The target is the phosphate transport system regulatory protein PhoU from Actinomycetota.

Target sequence: MQYQSDYILRLIEQMGGLIRRATEKMRTGGAEEPYELADQAIGLALDMDPSIASRLSPQSLASLLELGNLDDRVVELVAQAIELEADVLQSGGELIAADVRRDQANAVRSLLGPMHAN

Starting antibody Fv, with VH and VL each numbered sequentially: VH: QVQLVESGGGLVKPGGSLRLSCAASGFTFSHSYMTWIRQAPGQGLEWVSYISSRGSKIYYADSVKGRFTISRDNAKNSLFLQMNSLRVEDTAVYYCARNNVAFGLDVWGQGTTVTVSS VL: DIQMTQSPSSLSASVGDRVTITCRASQSIYKFLNWYQQKPGKAPKLLIYAADDLESGVPSRFSGSGSGTDFTLTISSLQPEDFATYYCQQDKNGYMTTFGQGTRLEIK

All structures and binding changes here are computed predictions, not measurements.

## VH R54→Y

The VH R54→Y variant's predicted grip on the target is about as tight as before. In CDR-H2, the arginine hydrogen-bonds to the backbone of target R109, lies against P114 and M115, and pairs its own backbone with that of H116. Tyrosine gives up these bonds and rests on target R109, L112, G113 and P114, while VH F103 loses contact with target R20. Ring packing may offset the lost bonds. The starting sequence remains the working design.

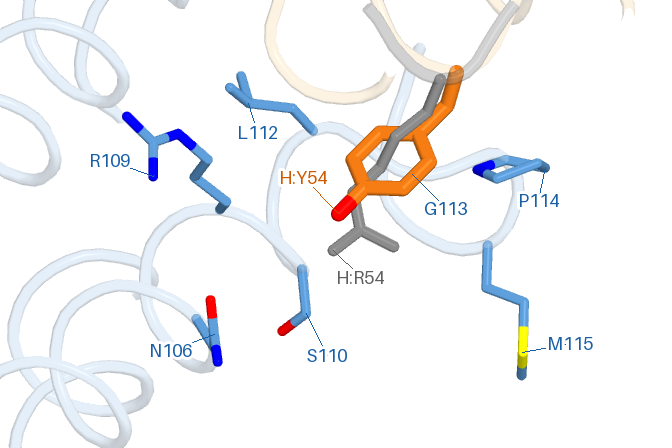
VH R54→Y near target R109 and L112 through M115, with the old side chain gray, the new one orange and target residues blue. Each close-up shows one of several predicted models, with close polar atoms joined by dashes; the description keeps to bonds found in a majority of the models.

## VH N100→D + VL K31→S

The VH N100→D + VL K31→S variant is expected to bind more strongly than the working design. In CDR-L1, the lysine's packing and salt bridge with target E13 give way to hydrogen bonds between serine and E13, one involving backbone. VH position 100, in CDR-H3, only grazes target Q80 as either residue.

The neighbours also adjust. VH A102 gains a backbone hydrogen bond to target R20, VH F103 moves from target G16 and I19 to T23, and VL Y30 trades packing against target E13 for a hydrogen bond to D6. The shorter serine may let the loops settle better, although the aspartate could also contribute. Both replacements are carried forward.

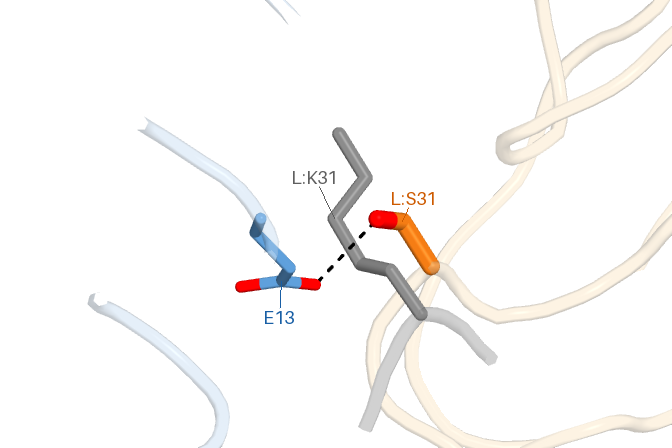
VL K31→S beside target E13.

## VH V101→L

For the VH V101→L variant, we'd expect weaker binding than the working design's. This CDR-H3 valine sits against the helical target residues R73, E76 and L77. Leucine touches the same residues, and VH R54 adds a contact with target G113, so the contacts alone do not explain the decline. The compact, beta-branched valine may simply fit this surface better, and it stays.

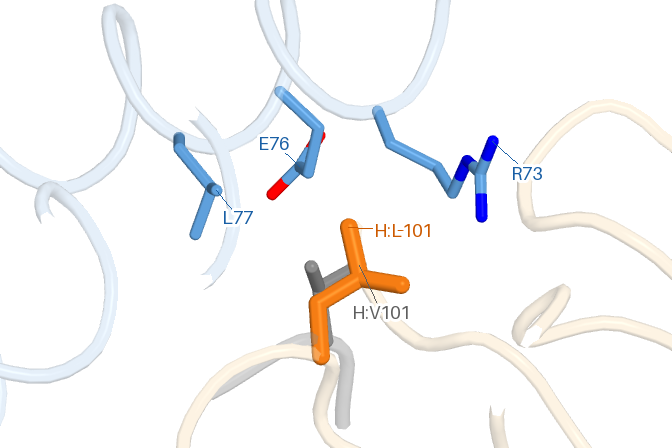
VH V101→L against target R73, E76 and L77.

## VH G55→A + VH A102→Y

Versus the working design, VH G55→A + VH A102→Y is predicted to bind worse. The CDR-H2 glycine only brushes target H116, whereas alanine rests on A117. In CDR-H3, tyrosine reaches target E13 and G16, but the backbone hydrogen bond to R20 disappears. VH F103 also leaves target T23, while VH R54 picks up target G113. A bulky ring may displace CDR-H3, though its effect cannot be separated from the loss of a flexible glycine. Neither replacement is kept.

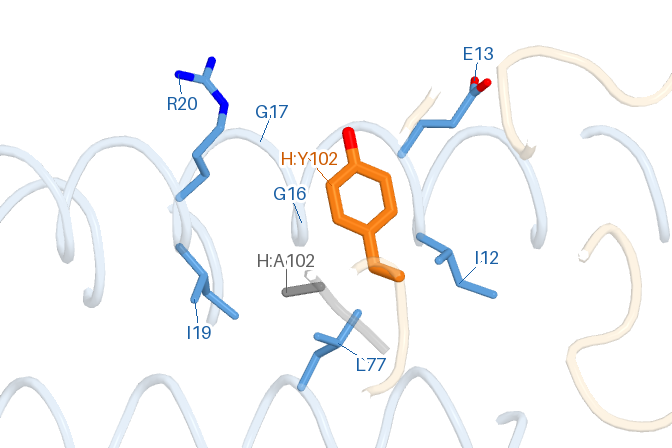
VH A102→Y among target residues including E13, G16 and R20.

## VL F32→V + VL D91→Q

The modelled grip of the VL F32→V + VL D91→Q variant is far looser than before. In the working design, the CDR-L1 phenylalanine covers target L9, I12 and E13, and the CDR-L3 aspartate lies just within reach of target R73. The variant cannot be placed reliably on the target, so its contacts are unknown. Valine may be too small to cover this largely hydrophobic patch, and removing a negative charge near the arginine could add to the cost. The pair is dropped.

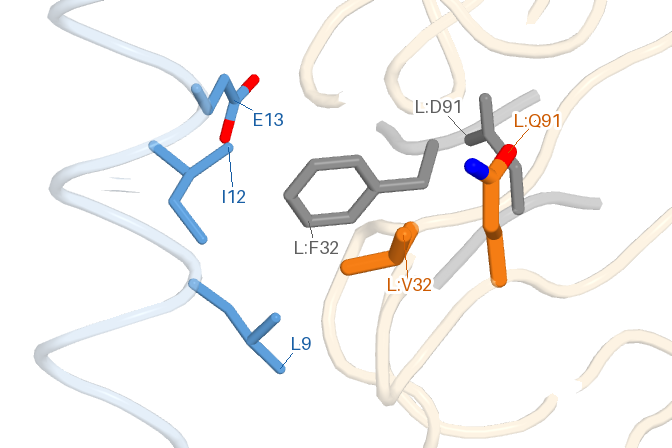
VL F32→V + VL D91→Q with target L9, I12 and E13.

## VH G55→L + VH A102→D

The VH G55→L + VH A102→D variant is expected to show much weaker binding than the working design. Beforehand, the glycine skirts target H116 and the alanine makes its backbone hydrogen bond to target R20. No dependable bound arrangement emerges afterwards. An aspartate near an arginine looks attractive, but burying a charge is costly without good pairing geometry. Leucine might also strain a turn that glycine accommodates. Either could be responsible, and both are discarded.

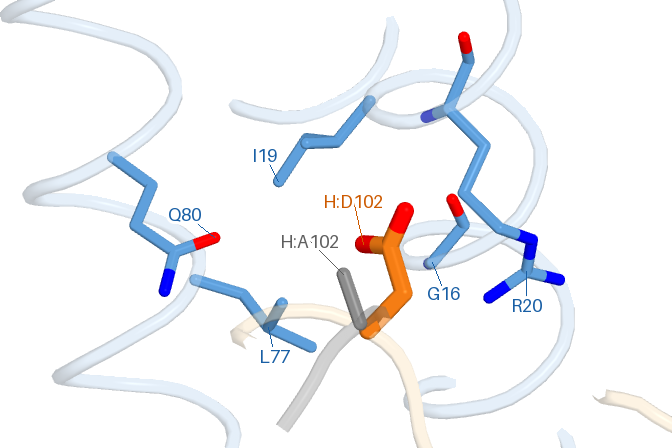
VH A102→D, laid onto the working design's pose, near target G16, I19, R20, L77 and Q80.

## VL Y30→V + VL Y49→F

For VL Y30→V + VL Y49→F, we'd expect binding to fall far below the working design's. VL Y30, in CDR-L1, hydrogen-bonds to target D6 and lies across D6, L9 and R10, while the framework residue VL Y49 leans on target R20. The variant's position on the target is too uncertain to assign contacts. Valine removes a ring and a hydroxyl, and phenylalanine only a hydroxyl, but the larger chemical change need not be the cause. Both tyrosines stay.

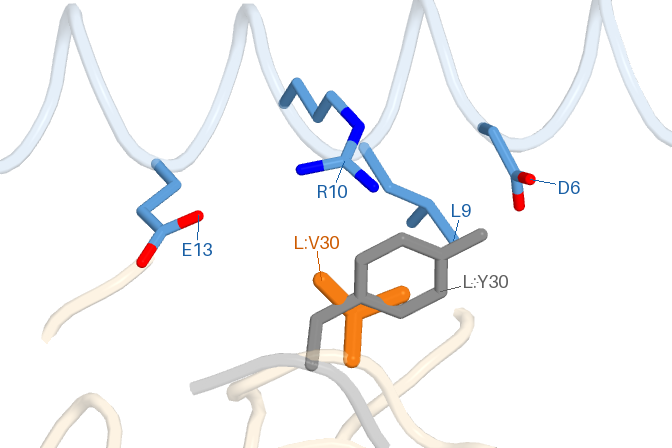
VL Y30→V beside target D6, L9, R10 and E13.

## VL S31→Y

Versus the working design, VL S31→Y is computed to bind far worse. The serine holds target E13 through hydrogen bonds, whereas the tyrosine variant yields no trustworthy complex. Since the long but flexible lysine fits here in the starting design, the likely difficulty is a broad, rigid ring so close to the target helix. Serine is retained.

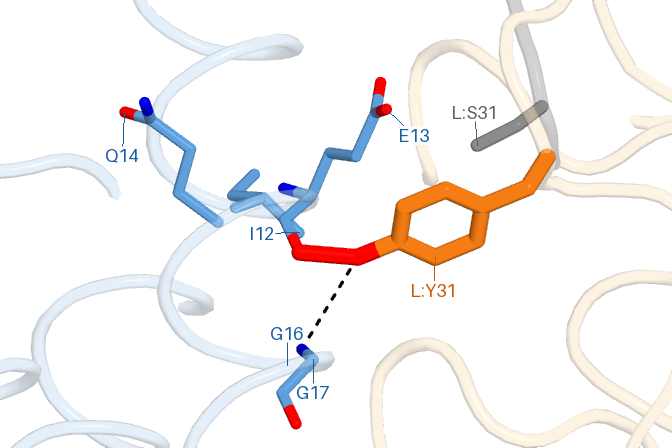
VL S31→Y facing target I12, E13, Q14, G16 and G17.

## VL K92→I

The VL K92→I variant's predicted grip is tighter than before. In the working design, this CDR-L3 lysine offers only a backbone hydrogen bond to target R73. Isoleucine preserves that bond and adds packing against target L9. A branched hydrocarbon is a natural partner for leucine, and removing a positive charge near an arginine may also help. The replacement joins the working design.

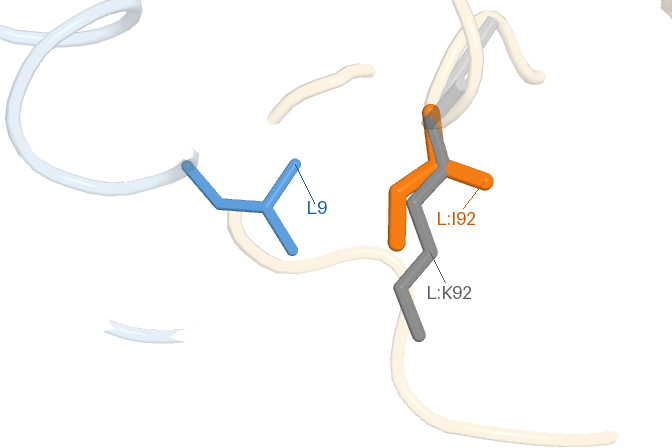
VL K92→I next to target L9.

## VH R54→F + VL Y30→S

The VH R54→F + VL Y30→S variant is expected to bind on par with the working design. Phenylalanine loses the arginine's hydrogen bonds to the target backbone at R109, G113 and H116, and lies along R109, L112, G113 and P114. Serine surrenders the tyrosine's packing and its bond to target D6, scarcely reaching L9 and E13. The contacts do not show why so much loss costs so little, but tyrosine at VL position 30 appears dispensable in this combination. The working design is unchanged.

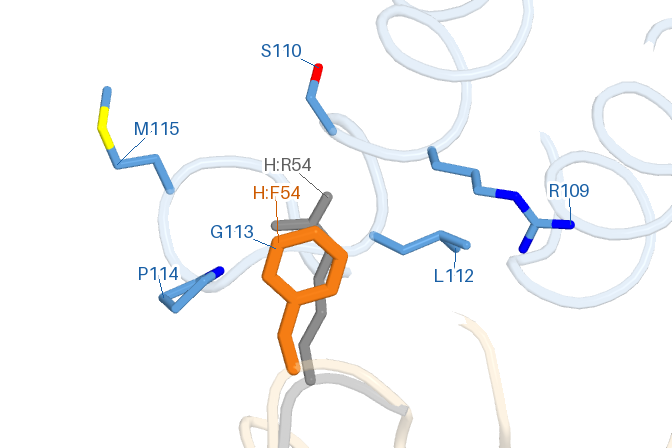
VH R54→F alongside target R109, S110 and L112 through M115.

## VH Y33→W

For the VH Y33→W variant, we'd expect binding about equal to the working design's. The CDR-H1 tyrosine touches target E76 and hydrogen-bonds to it. Tryptophan instead meets target D72 and L112, and VH R54 loses its bond to the backbone of target G113. The larger ring plausibly recovers in packing what it forfeits in polar contacts. Tyrosine remains.

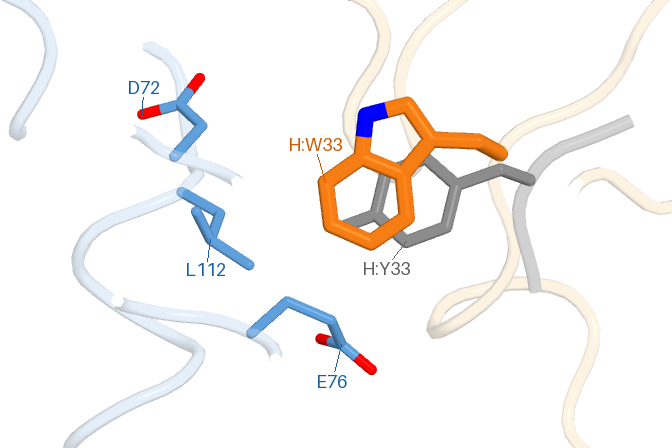
VH Y33→W among target D72, E76 and L112.

## VH R54→G

Versus the working design, VH R54→G is predicted to bind about equally well. The arginine's hydrogen bonds vanish, along with its packing against target L112, P114 and M115, leaving glycine in faint contact with G113 and P114. VH Y33 also loses its bond to target E76. The lost contacts would suggest a decline, but bonds to a possibly mobile terminal loop may be worth little when water can replace them. Glycine is not adopted.

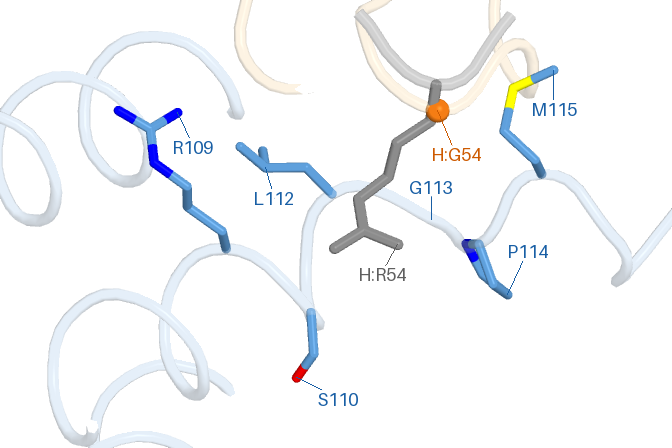
VH R54→G near target R109 and L112 through M115.

## VH R54→K + VL I92→K

The computed grip of the VH R54→K + VL I92→K variant is much looser than before. The VH lysine touches target G113 and M115 and keeps the backbone pairing with H116, but lacks the arginine's bonds to R109 and G113. The VL lysine keeps its backbone bond to target R73 and loses contact with L9. Undoing the favorable isoleucine replacement probably explains part of the drop, though the VH lysine may add to it. Neither is carried forward.

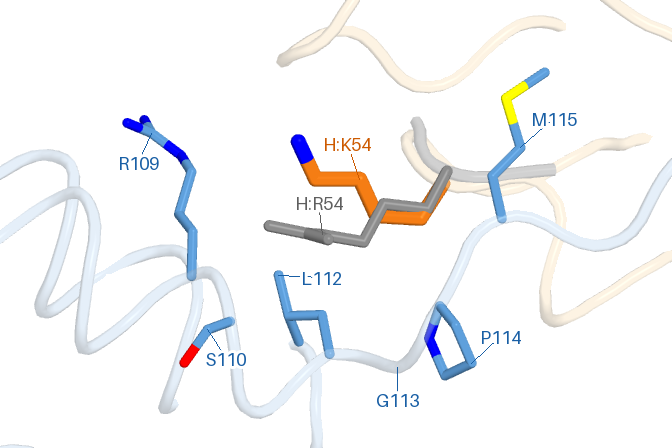
VH R54→K beside target residues including R109, G113 and M115.

## VL G94→D

The VL G94→D variant is expected to show binding much like the working design's. The CDR-L3 glycine hardly reaches target R73, whereas aspartate rests against it. Despite the opposite charges, no salt bridge appears, and VH R54 loses contact with target P114. The added contact may only just repay the cost of stripping water from the carboxylate. Glycine stays.

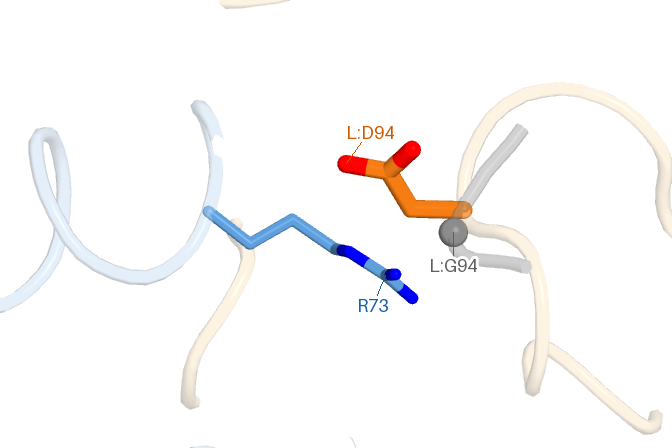
VL G94→D next to target R73.

## VH V101→L + VL S56→F

For VH V101→L + VL S56→F, we'd expect far weaker binding than the working design's. Leucine keeps contact with target E76 and L77 but loses R73. In CDR-L2, phenylalanine exchanges the serine's hydrogen bond to target R27 for packing against E24 and R27.

Elsewhere, VH D100 and VL E55 gain salt bridges to target R20, and VH F103 reaches target G16. However, VH A102 loses its backbone bond to target R20, and VH R54 loses its bond to target R109 and its contact with P114. Leucine is already unfavorable alone in an earlier working design, and phenylalanine may compound a poor fit that new salt bridges cannot repair. The pair is rejected.

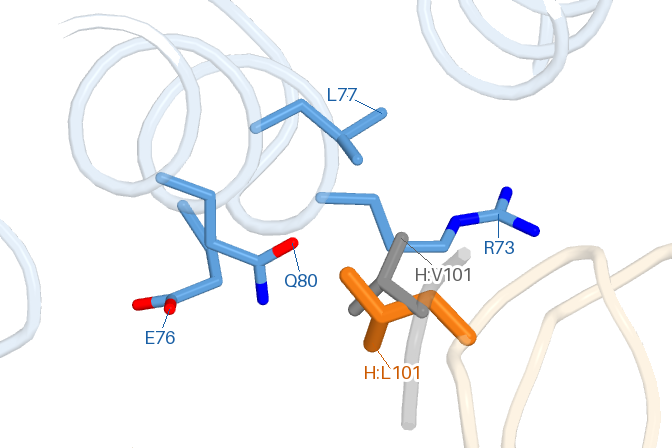
VH V101→L with target R73, E76, L77 and Q80.

## VH Y33→F + VL D53→Y

Versus the working design, VH Y33→F + VL D53→Y is modelled to bind about as well. Phenylalanine cannot hydrogen-bond to target E76, but still touches it and also reaches L112. In CDR-L2, tyrosine maintains contact with target R20 without the aspartate's salt bridge, and VH R54 adds a contact with target S110. New packing may balance the polar losses, or the two replacements may offset each other. Neither is kept.

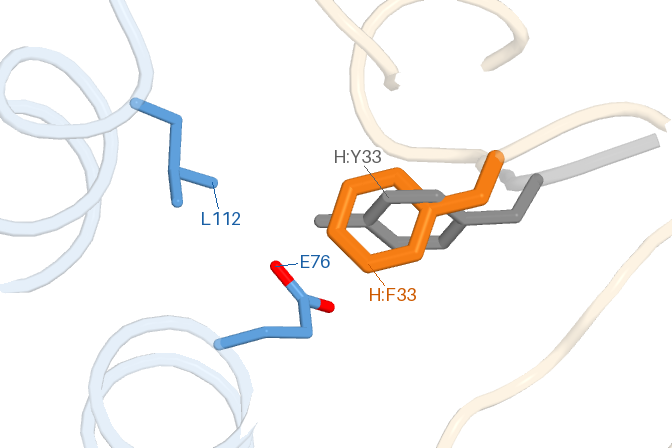
VH Y33→F near target E76 and L112.

## What PhoU wants from a binder

The best design carries VH N100→D + VL K31→S + VL K92→I. It is predicted to bind far better than the start, and its interface is modelled with confidence.

Final sequence: VH: QVQLVESGGGLVKPGGSLRLSCAASGFTFSHSYMTWIRQAPGQGLEWVSYISSRGSKIYYADSVKGRFTISRDNAKNSLFLQMNSLRVEDTAVYYCARNDVAFGLDVWGQGTTVTVSS VL: DIQMTQSPSSLSASVGDRVTITCRASQSIYSFLNWYQQKPGKAPKLLIYAADDLESGVPSRFSGSGSGTDFTLTISSLQPEDFATYYCQQDINGYMTTFGQGTRLEIK

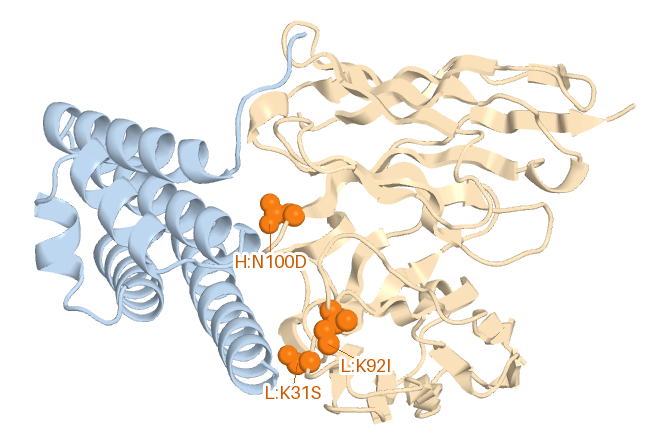
The whole final complex, with the target pale blue, the binder pale orange and side chains that differ from the start as orange spheres.

The predictions favor hydrophobic cover for target L9 and I12, supplied by VL F32 and, at L9, by VL I92, the only replacement shown to help on its own. Beside target E13, they favor a small hydrogen-bonding side chain such as VL S31, although its gain comes jointly with VH D100. In CDR-H3, they prefer compact VH V101 against target R73, E76 and L77, and the best model has VH A102 and VH F103 engaging target R20.

The predictions are more permissive at VH position 33, which accepts other aromatic residues, and VH position 54, which accepts aromatics or even glycine. They argue against a bulky ring at VL position 31 and leucine at VH position 101. They also suggest caution in replacing VH G55, VH A102, VL F32, VL Y49, VL S56 or VL D91, although that evidence comes only from paired replacements. Overall, they appear to favor a close fit against the target's helices over larger side chains or extra salt bridges.